User: The target is a bacterial BFN domain-containing protein.

Target sequence: MQEMVIYGVSFDLVGKQPIVLLKTADGNKFLPIWIGHPEAAAILMKLQGASTPRPMTHDLVTDMLGQLDAQVVRITVTELKENTFFASITVQQDGSEIEIDSRPSDAIALAVRAEAPIFAADDVIEESAIEFEGEEVNEEEIVSEFKQFLEHVTPDEFAEAEGEEET

Starting minibinder: NSKEKIKFYRKVYEKGVKLFKKLGIDVREILIDASPDPEEFARISGKSLEEALEFLAVHLYILFKIYKKYQ

Folding the sequences together gives this model.
Amino acid sequence: MQEMVIYGVSFDLVGKQPIVLLKTADGNKFLPIWIGHPEAAAILMKLQGASTPRPMTHDLVTDMLGQLDAQVVRITVTELKENTFFASITVQQDGSEIEIDSRPSDAIALAVRAEAPIFAADDVIEESAIEFEGEEVNEEEIVSEFKQFLEHVTPDEFAEAEGEEET
Amino acid sequence: NSKEKIKFYRKVYEKGVKLFKKLGIDVREILIDASPDPEEFARISGKSLEEALEFLAVHLYILFKIYKKYQ
């Protein structure tokens, strides 16, 4: 199990589906999790410090837990099964911990509101995370990967566009 | 050092932007929480130029790697 930080939220390149990127706190591994638009908005709204005149769903859930004297103490992305990520919300109430099954998107939205740490299981990271080597990988290798990708997807377009890139 | 990191991330980011443009992908449409102009992003976000370029370069590279992996 490794602690994660939210690196960012973006769209994927093809389907325009929102992705939250989690990064290992002490490393260079990036765990992409595809999420819904409402959950992406909920995460971004909190990260950007935005407020609304009425509590939205994740704000309401946070308020409900508070009224019940319950605290979100962590969330964990626990497994990937058949292309679906699972998460657990750990709530402390009356000195006891309660585990609540959740979509990662909702768990993350609650974690940012509770300022609770985010974790991912080692096997989820091993299976799904993408590593960025930083200075160990030189710019020419990265640029070469970009060019090879272009040739793979659009060989004729790459040949024509290469002249434009060089000018 | 910071100068070398800026140079590295700037080149990666700029090449990535050009590559995606050739594919018909405008990075402004996929970057939700950042400005595509590194100097502007640094100013608005309060990041150093190094941090802004690192974020932009790494983010774009990771999105590219995701696309390769799941295509």

Advisor: Every structure and binding outcome here comes from computation, and none has been measured.

User: What does Y67M do to the starting binder?

Advisor: It is predicted to leave binding about the same, so the starting design remains the running best. On the binder's third helix, Y67 lies against target L13, V14 and F149, and methionine reaches them too. A long, flexible hydrophobic side chain apparently serves as well as the ring.

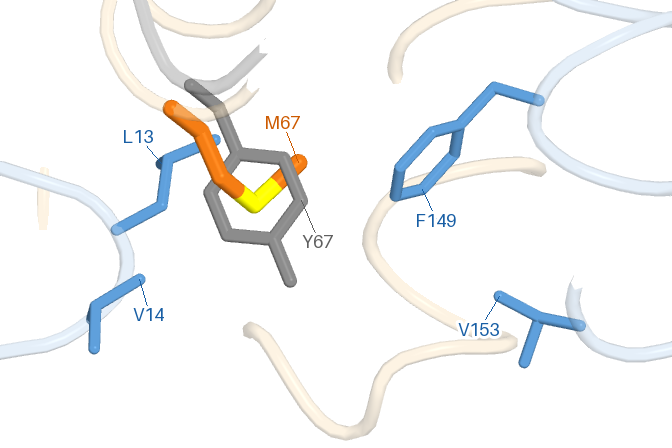
Y67M beside target L13, V14 and F149, with the old side chain gray, the new one orange and target residues blue. These views use one predicted model apiece and draw its polar contacts as dashes; the text goes by what most predictions agree on, which may be fewer bonds.

User: What about H59W, on the same helix?

Advisor: This variant is predicted to bind more tightly and becomes the running best. H59 touches target G8, S10 and L21 and hydrogen-bonds to S10. Tryptophan gives up that bond but extends the contact to V9 and I19, while binder I30 gains a backbone hydrogen bond to target S10. Covering more of these greasy strands may outweigh the lost polar contact.

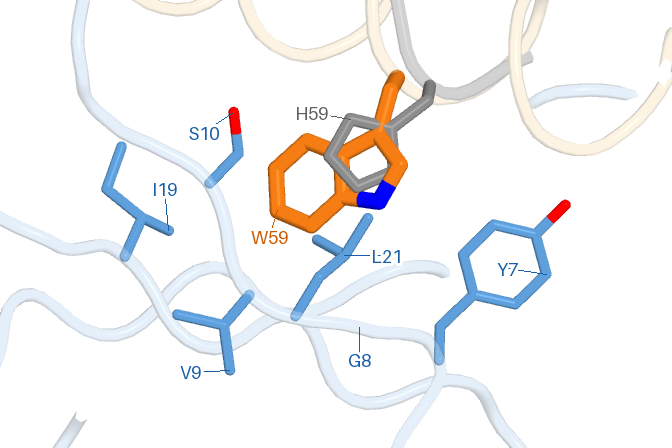
H59W with target G8, V9, S10, I19 and L21.

User: How does I62P fare?

Advisor: It is predicted to destabilize the complex severely and is dropped. Binder I62 nestles against target L21, F30 and I130, whereas the proline variant has no reliable docked structure. Proline lacks a backbone amide hydrogen, so it probably disrupts the third helix as well as shrinking a hydrophobic contact.

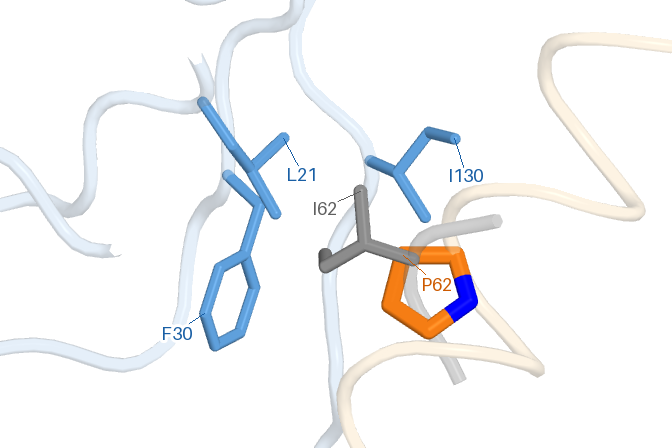
I62P with target L21, F30 and I130.

User: And V12T, in the binder's first helix?

Advisor: The mutation is computed to be highly unfavorable, so valine stays. V12 contacts target I142, but threonine meets F146 instead, and binder F8 loses target F132, G134 and I142. The two side chains are similar in size, which suggests that a hydroxyl is poorly suited to this nonpolar face of the target's helix.

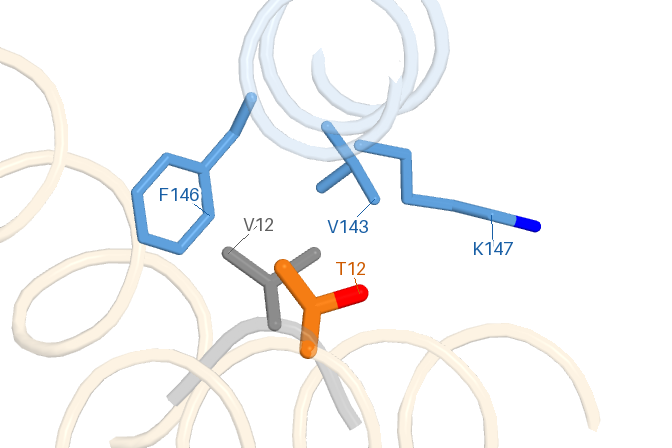
V12T near target V143, F146 and K147, with the old binder overlaid on the new pose.

User: What happens with K21H and L63A together?

Advisor: The pair is predicted to impair binding and is not kept. Binder position 21 has no lasting target contact with either side chain. In the third helix, L63 rests on target L13, which alanine only grazes, and the backbone hydrogen bond between binder I30 and target F11 disappears. Lost hydrophobic bulk is a plausible cause, though the mutations are not separated.

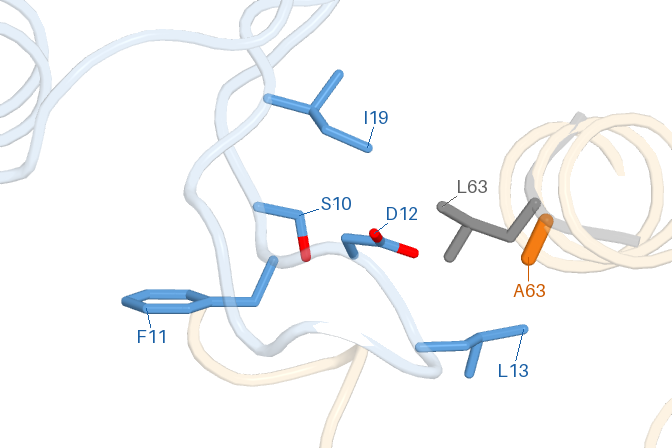
L63A with target S10, F11, L13 and I19.

User: What about F20H with I66N?

Advisor: Predicted binding is far weaker, and the running best is unchanged. Binder F20, in the first helix, contacts target L13, while I66, in the third, meets target P32 and W34. The variant cannot be placed dependably on the target. Both mutations put polar groups where nonpolar surfaces met, so either could be responsible.

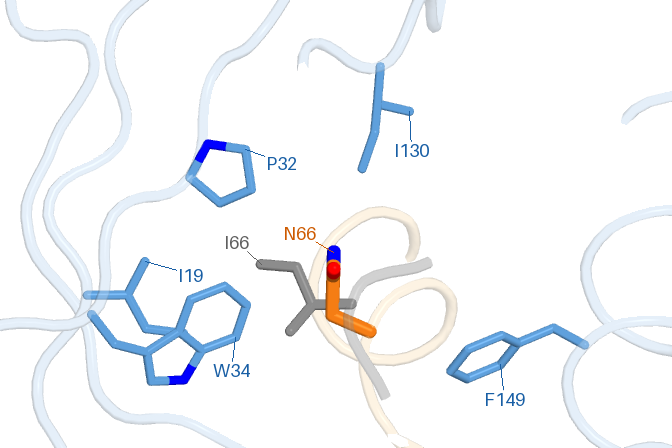
I66N with target I19, P32, W34 and I130.

User: And I30Y with Y61E?

Advisor: These are predicted to destabilize the complex greatly and are discarded. Binder I30, in a loop, bonds through its backbone to target S10 and F11 and touches F11 and L13. Binder Y61 lies against target F132, I142 and F146 and hydrogen-bonds to E145. No trustworthy pose emerges for the variant. Tyrosine might crowd the loop, and glutamate might repel E145 while giving up the ring's contacts.

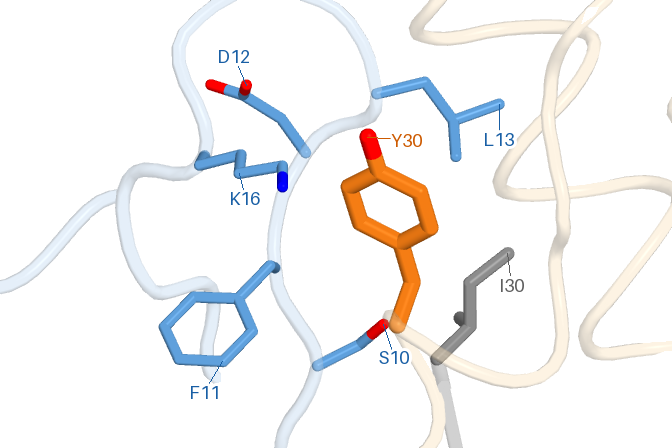
I30Y with target S10, F11, L13 and K16.

User: What does Y67A do?

Advisor: It is predicted to bind more weakly, so tyrosine stays. Alanine still touches target L13 and F149 but no longer reaches V14, and binder D33 trades its hydrogen bond to target Q48 for one to the V9 backbone. Since methionine is tolerated here, the position seems to need reach more than aromaticity.

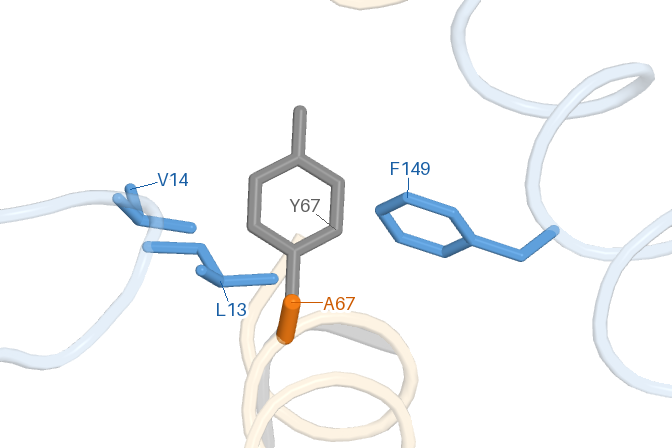
Y67A with target L13, V14 and F149.

User: How about E54L combined with Y67M?

Advisor: The combination is predicted to improve binding and becomes the running best. Binder E54, in the third helix, only brushes target Y7, whereas leucine sits against target E139. M67 keeps target L13 and V14 but loses F149. The binder also shifts: its K5 forms a salt bridge with target E140, and its F8 moves onto target V143 and K147. Removing a negative charge near this acidic helix may help. Y67M alone made little predicted difference earlier, which points toward E54L, but that mutation is never tested by itself.

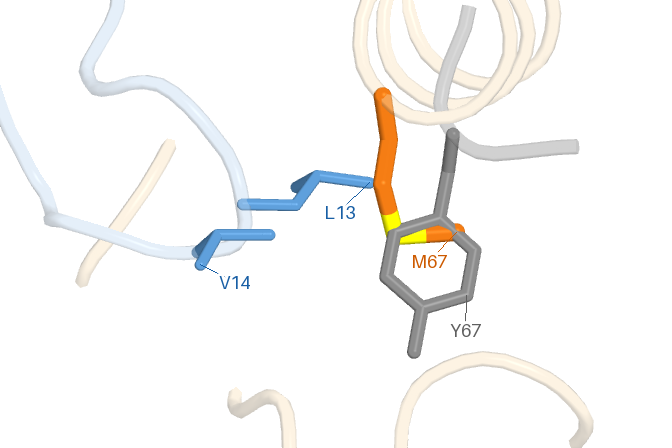
Y67M with target L13 and V14, with the old binder overlaid on the new pose.

User: What comes of Y61Q with Q71E?

Advisor: They are computed to be strongly unfavorable, and neither is kept. Binder Y61 spans target F132, E145, F146 and F149 and hydrogen-bonds to E145, but glutamine retains only F132 and F146. At the binder's tail, Q71 hydrogen-bonds to target D12 and touches V14, while glutamate makes no stable contact, perhaps because D12 repels it. The pose moves and the K5 salt bridge to target E140 breaks. Either mutation could contribute.

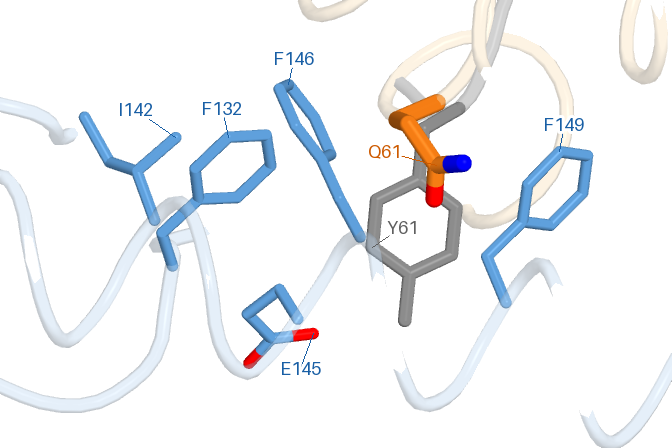
Y61Q with target F132, E145, F146 and F149.

User: And L31P with W59L?

Advisor: Predicted binding hardly changes, so the running best stands. In the binder's loop, L31 only skims target S10, while proline leans on F11. Binder W59 covers target Y7 through S10 and L21, whereas leucine keeps just S10. The backbone bond from binder I30 to target F11 is lost too. The contacts do not explain why these losses cost so little.

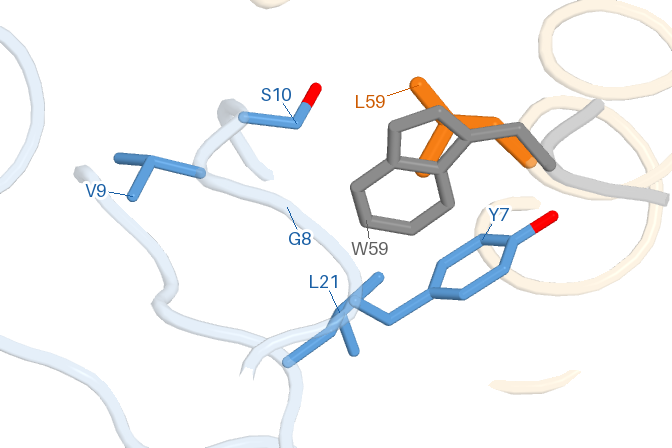
W59L with target Y7, G8, V9, S10 and L21.

User: What does K22Y do?

Advisor: It is computed to be roughly neutral and is not carried forward. Binder K22, in the first helix, lies along target E157, while tyrosine makes only glancing contact with F158. Neither interaction appears to be decisive.

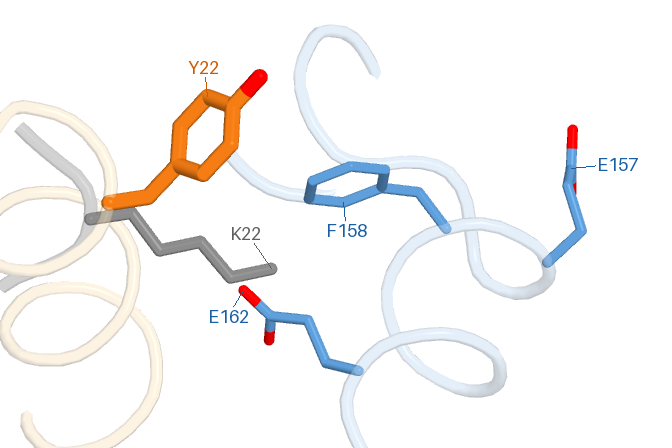
K22Y with target E157, F158 and E162.

User: What about I32E, in the binder's loop?

Advisor: This mutation is predicted to impair binding, so isoleucine stays. I32 touches target V9, S10, F11 and L44. Glutamate loses S10, keeps the others and adds a backbone hydrogen bond to V9. The likely cost is a charge placed among hydrophobic side chains, which the new bond does not repay.

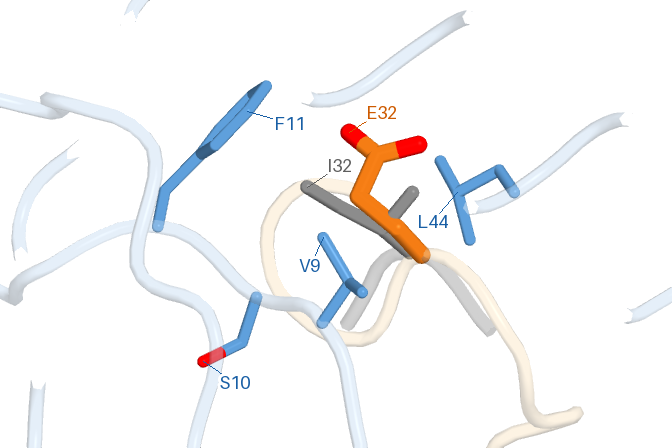
I32E with target V9, S10, F11 and L44.

User: How do I30V and K65H fare together?

Advisor: The variant is predicted to bind more weakly and is set aside. Valine preserves binder I30's backbone bonds but loses its nonpolar contact with target F11. In the third helix, histidine still touches target I130 and F132, but lacks K65's salt bridge to E145 and hydrogen bond to the E131 backbone. Being shorter and mostly uncharged, histidine is probably a poor substitute, although I30V may share the blame.

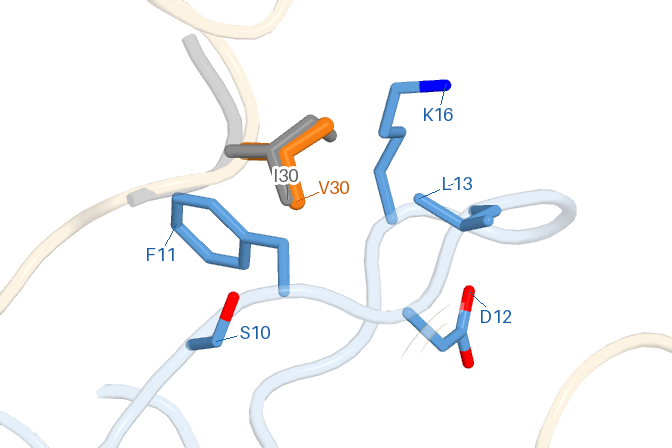
I30V with target S10, F11, L13 and K16.

User: And E29P with D33E, both in that loop?

Advisor: A large destabilization of the complex is predicted, so both are dropped. Binder E29 has only a faint contact with target F11, and proline has no persistent one. Binder D33 touches target G8 and V9 and hydrogen-bonds to the V9 backbone, whereas glutamate contacts Q48 instead. Binder I30 and I32 also lose contacts, suggesting that the stiffer proline, the longer acid or both pull the loop out of position.

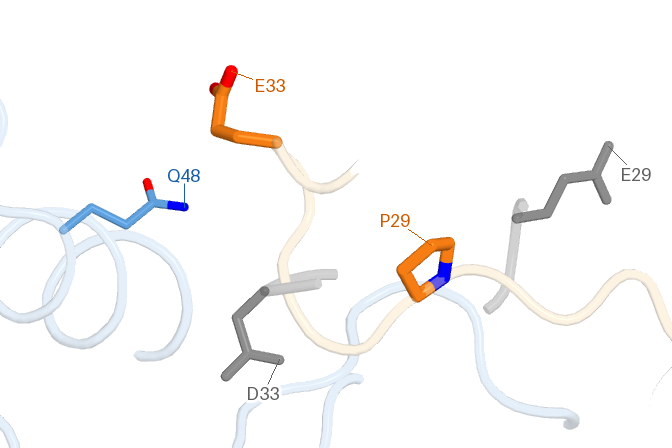
D33E and E29P with target Q48, with the old binder overlaid on the new pose.

User: What about K11L with W59L?

Advisor: This pair is predicted to stabilize the complex and becomes the running best. Binder position 11, in the first helix, has no sustained target contact as lysine or leucine. L59 only lightly touches target Y7, S10 and L21, where tryptophan lay closely. Binder D33 loses target G8 and a hydrogen bond to the V9 backbone, but gains L44 and a hydrogen bond to Q48. These contacts do not clearly explain the gain, and neither mutation is isolated.

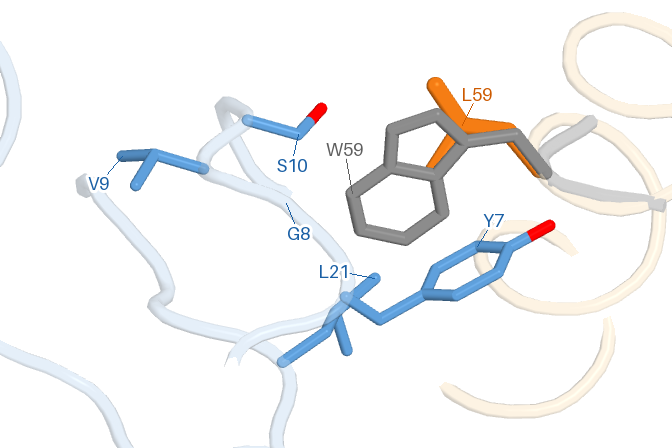
W59L with target Y7, G8, V9, S10 and L21.

User: Which design is best overall, and what does this target want?

Advisor: That last variant is best, carrying K11L, E54L, H59L and Y67M relative to the start. It is predicted to bind far more tightly than the starting design, with a confidently modelled interface.

Final sequence: NSKEKIKFYRLVYEKGVKLFKKLGIDVREILIDASPDPEEFARISGKSLEEALLFLAVLLYILFKIMKKYQ

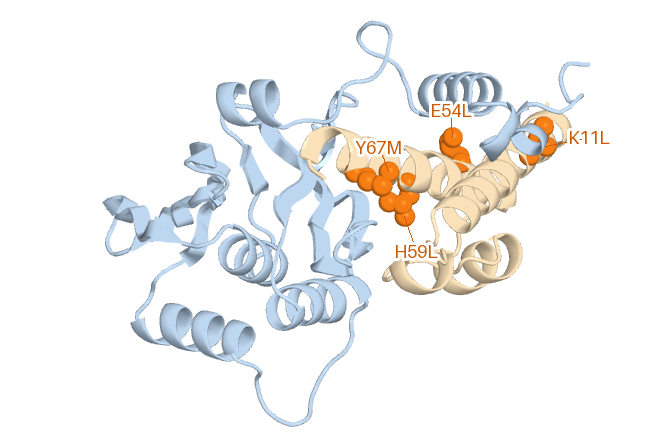
The final complex, with the target pale blue, the binder pale orange and side chains that differ from the start as orange spheres.

The predictions favor a hydrophobic binder face across the target's strands and the helix holding V143, F146 and F149. On the binder, they favor nonpolar V12 against that helix, I32 against target V9, F11 and L44, and I62 against target L21 and F30. Position 67 suits a long hydrophobic side chain that reaches target V14. Position 59 accepts tryptophan or leucine, and the best design has leucine at 54, beside target E139.

Paired mutations give less certain support for keeping binder F20, L63 and I66 hydrophobic, Y61 and K65 as partners for target E145, and Q71 beside target D12. They also favor a loop in which binder I30 and D33 bond to the backbone of target V9 through F11.

The predictions argue against proline at binder position 62, a hydroxyl at 12, a negative charge at 32 and trimming 67 to alanine. More tentatively, they discourage placing acids beside the target's own acidic residues.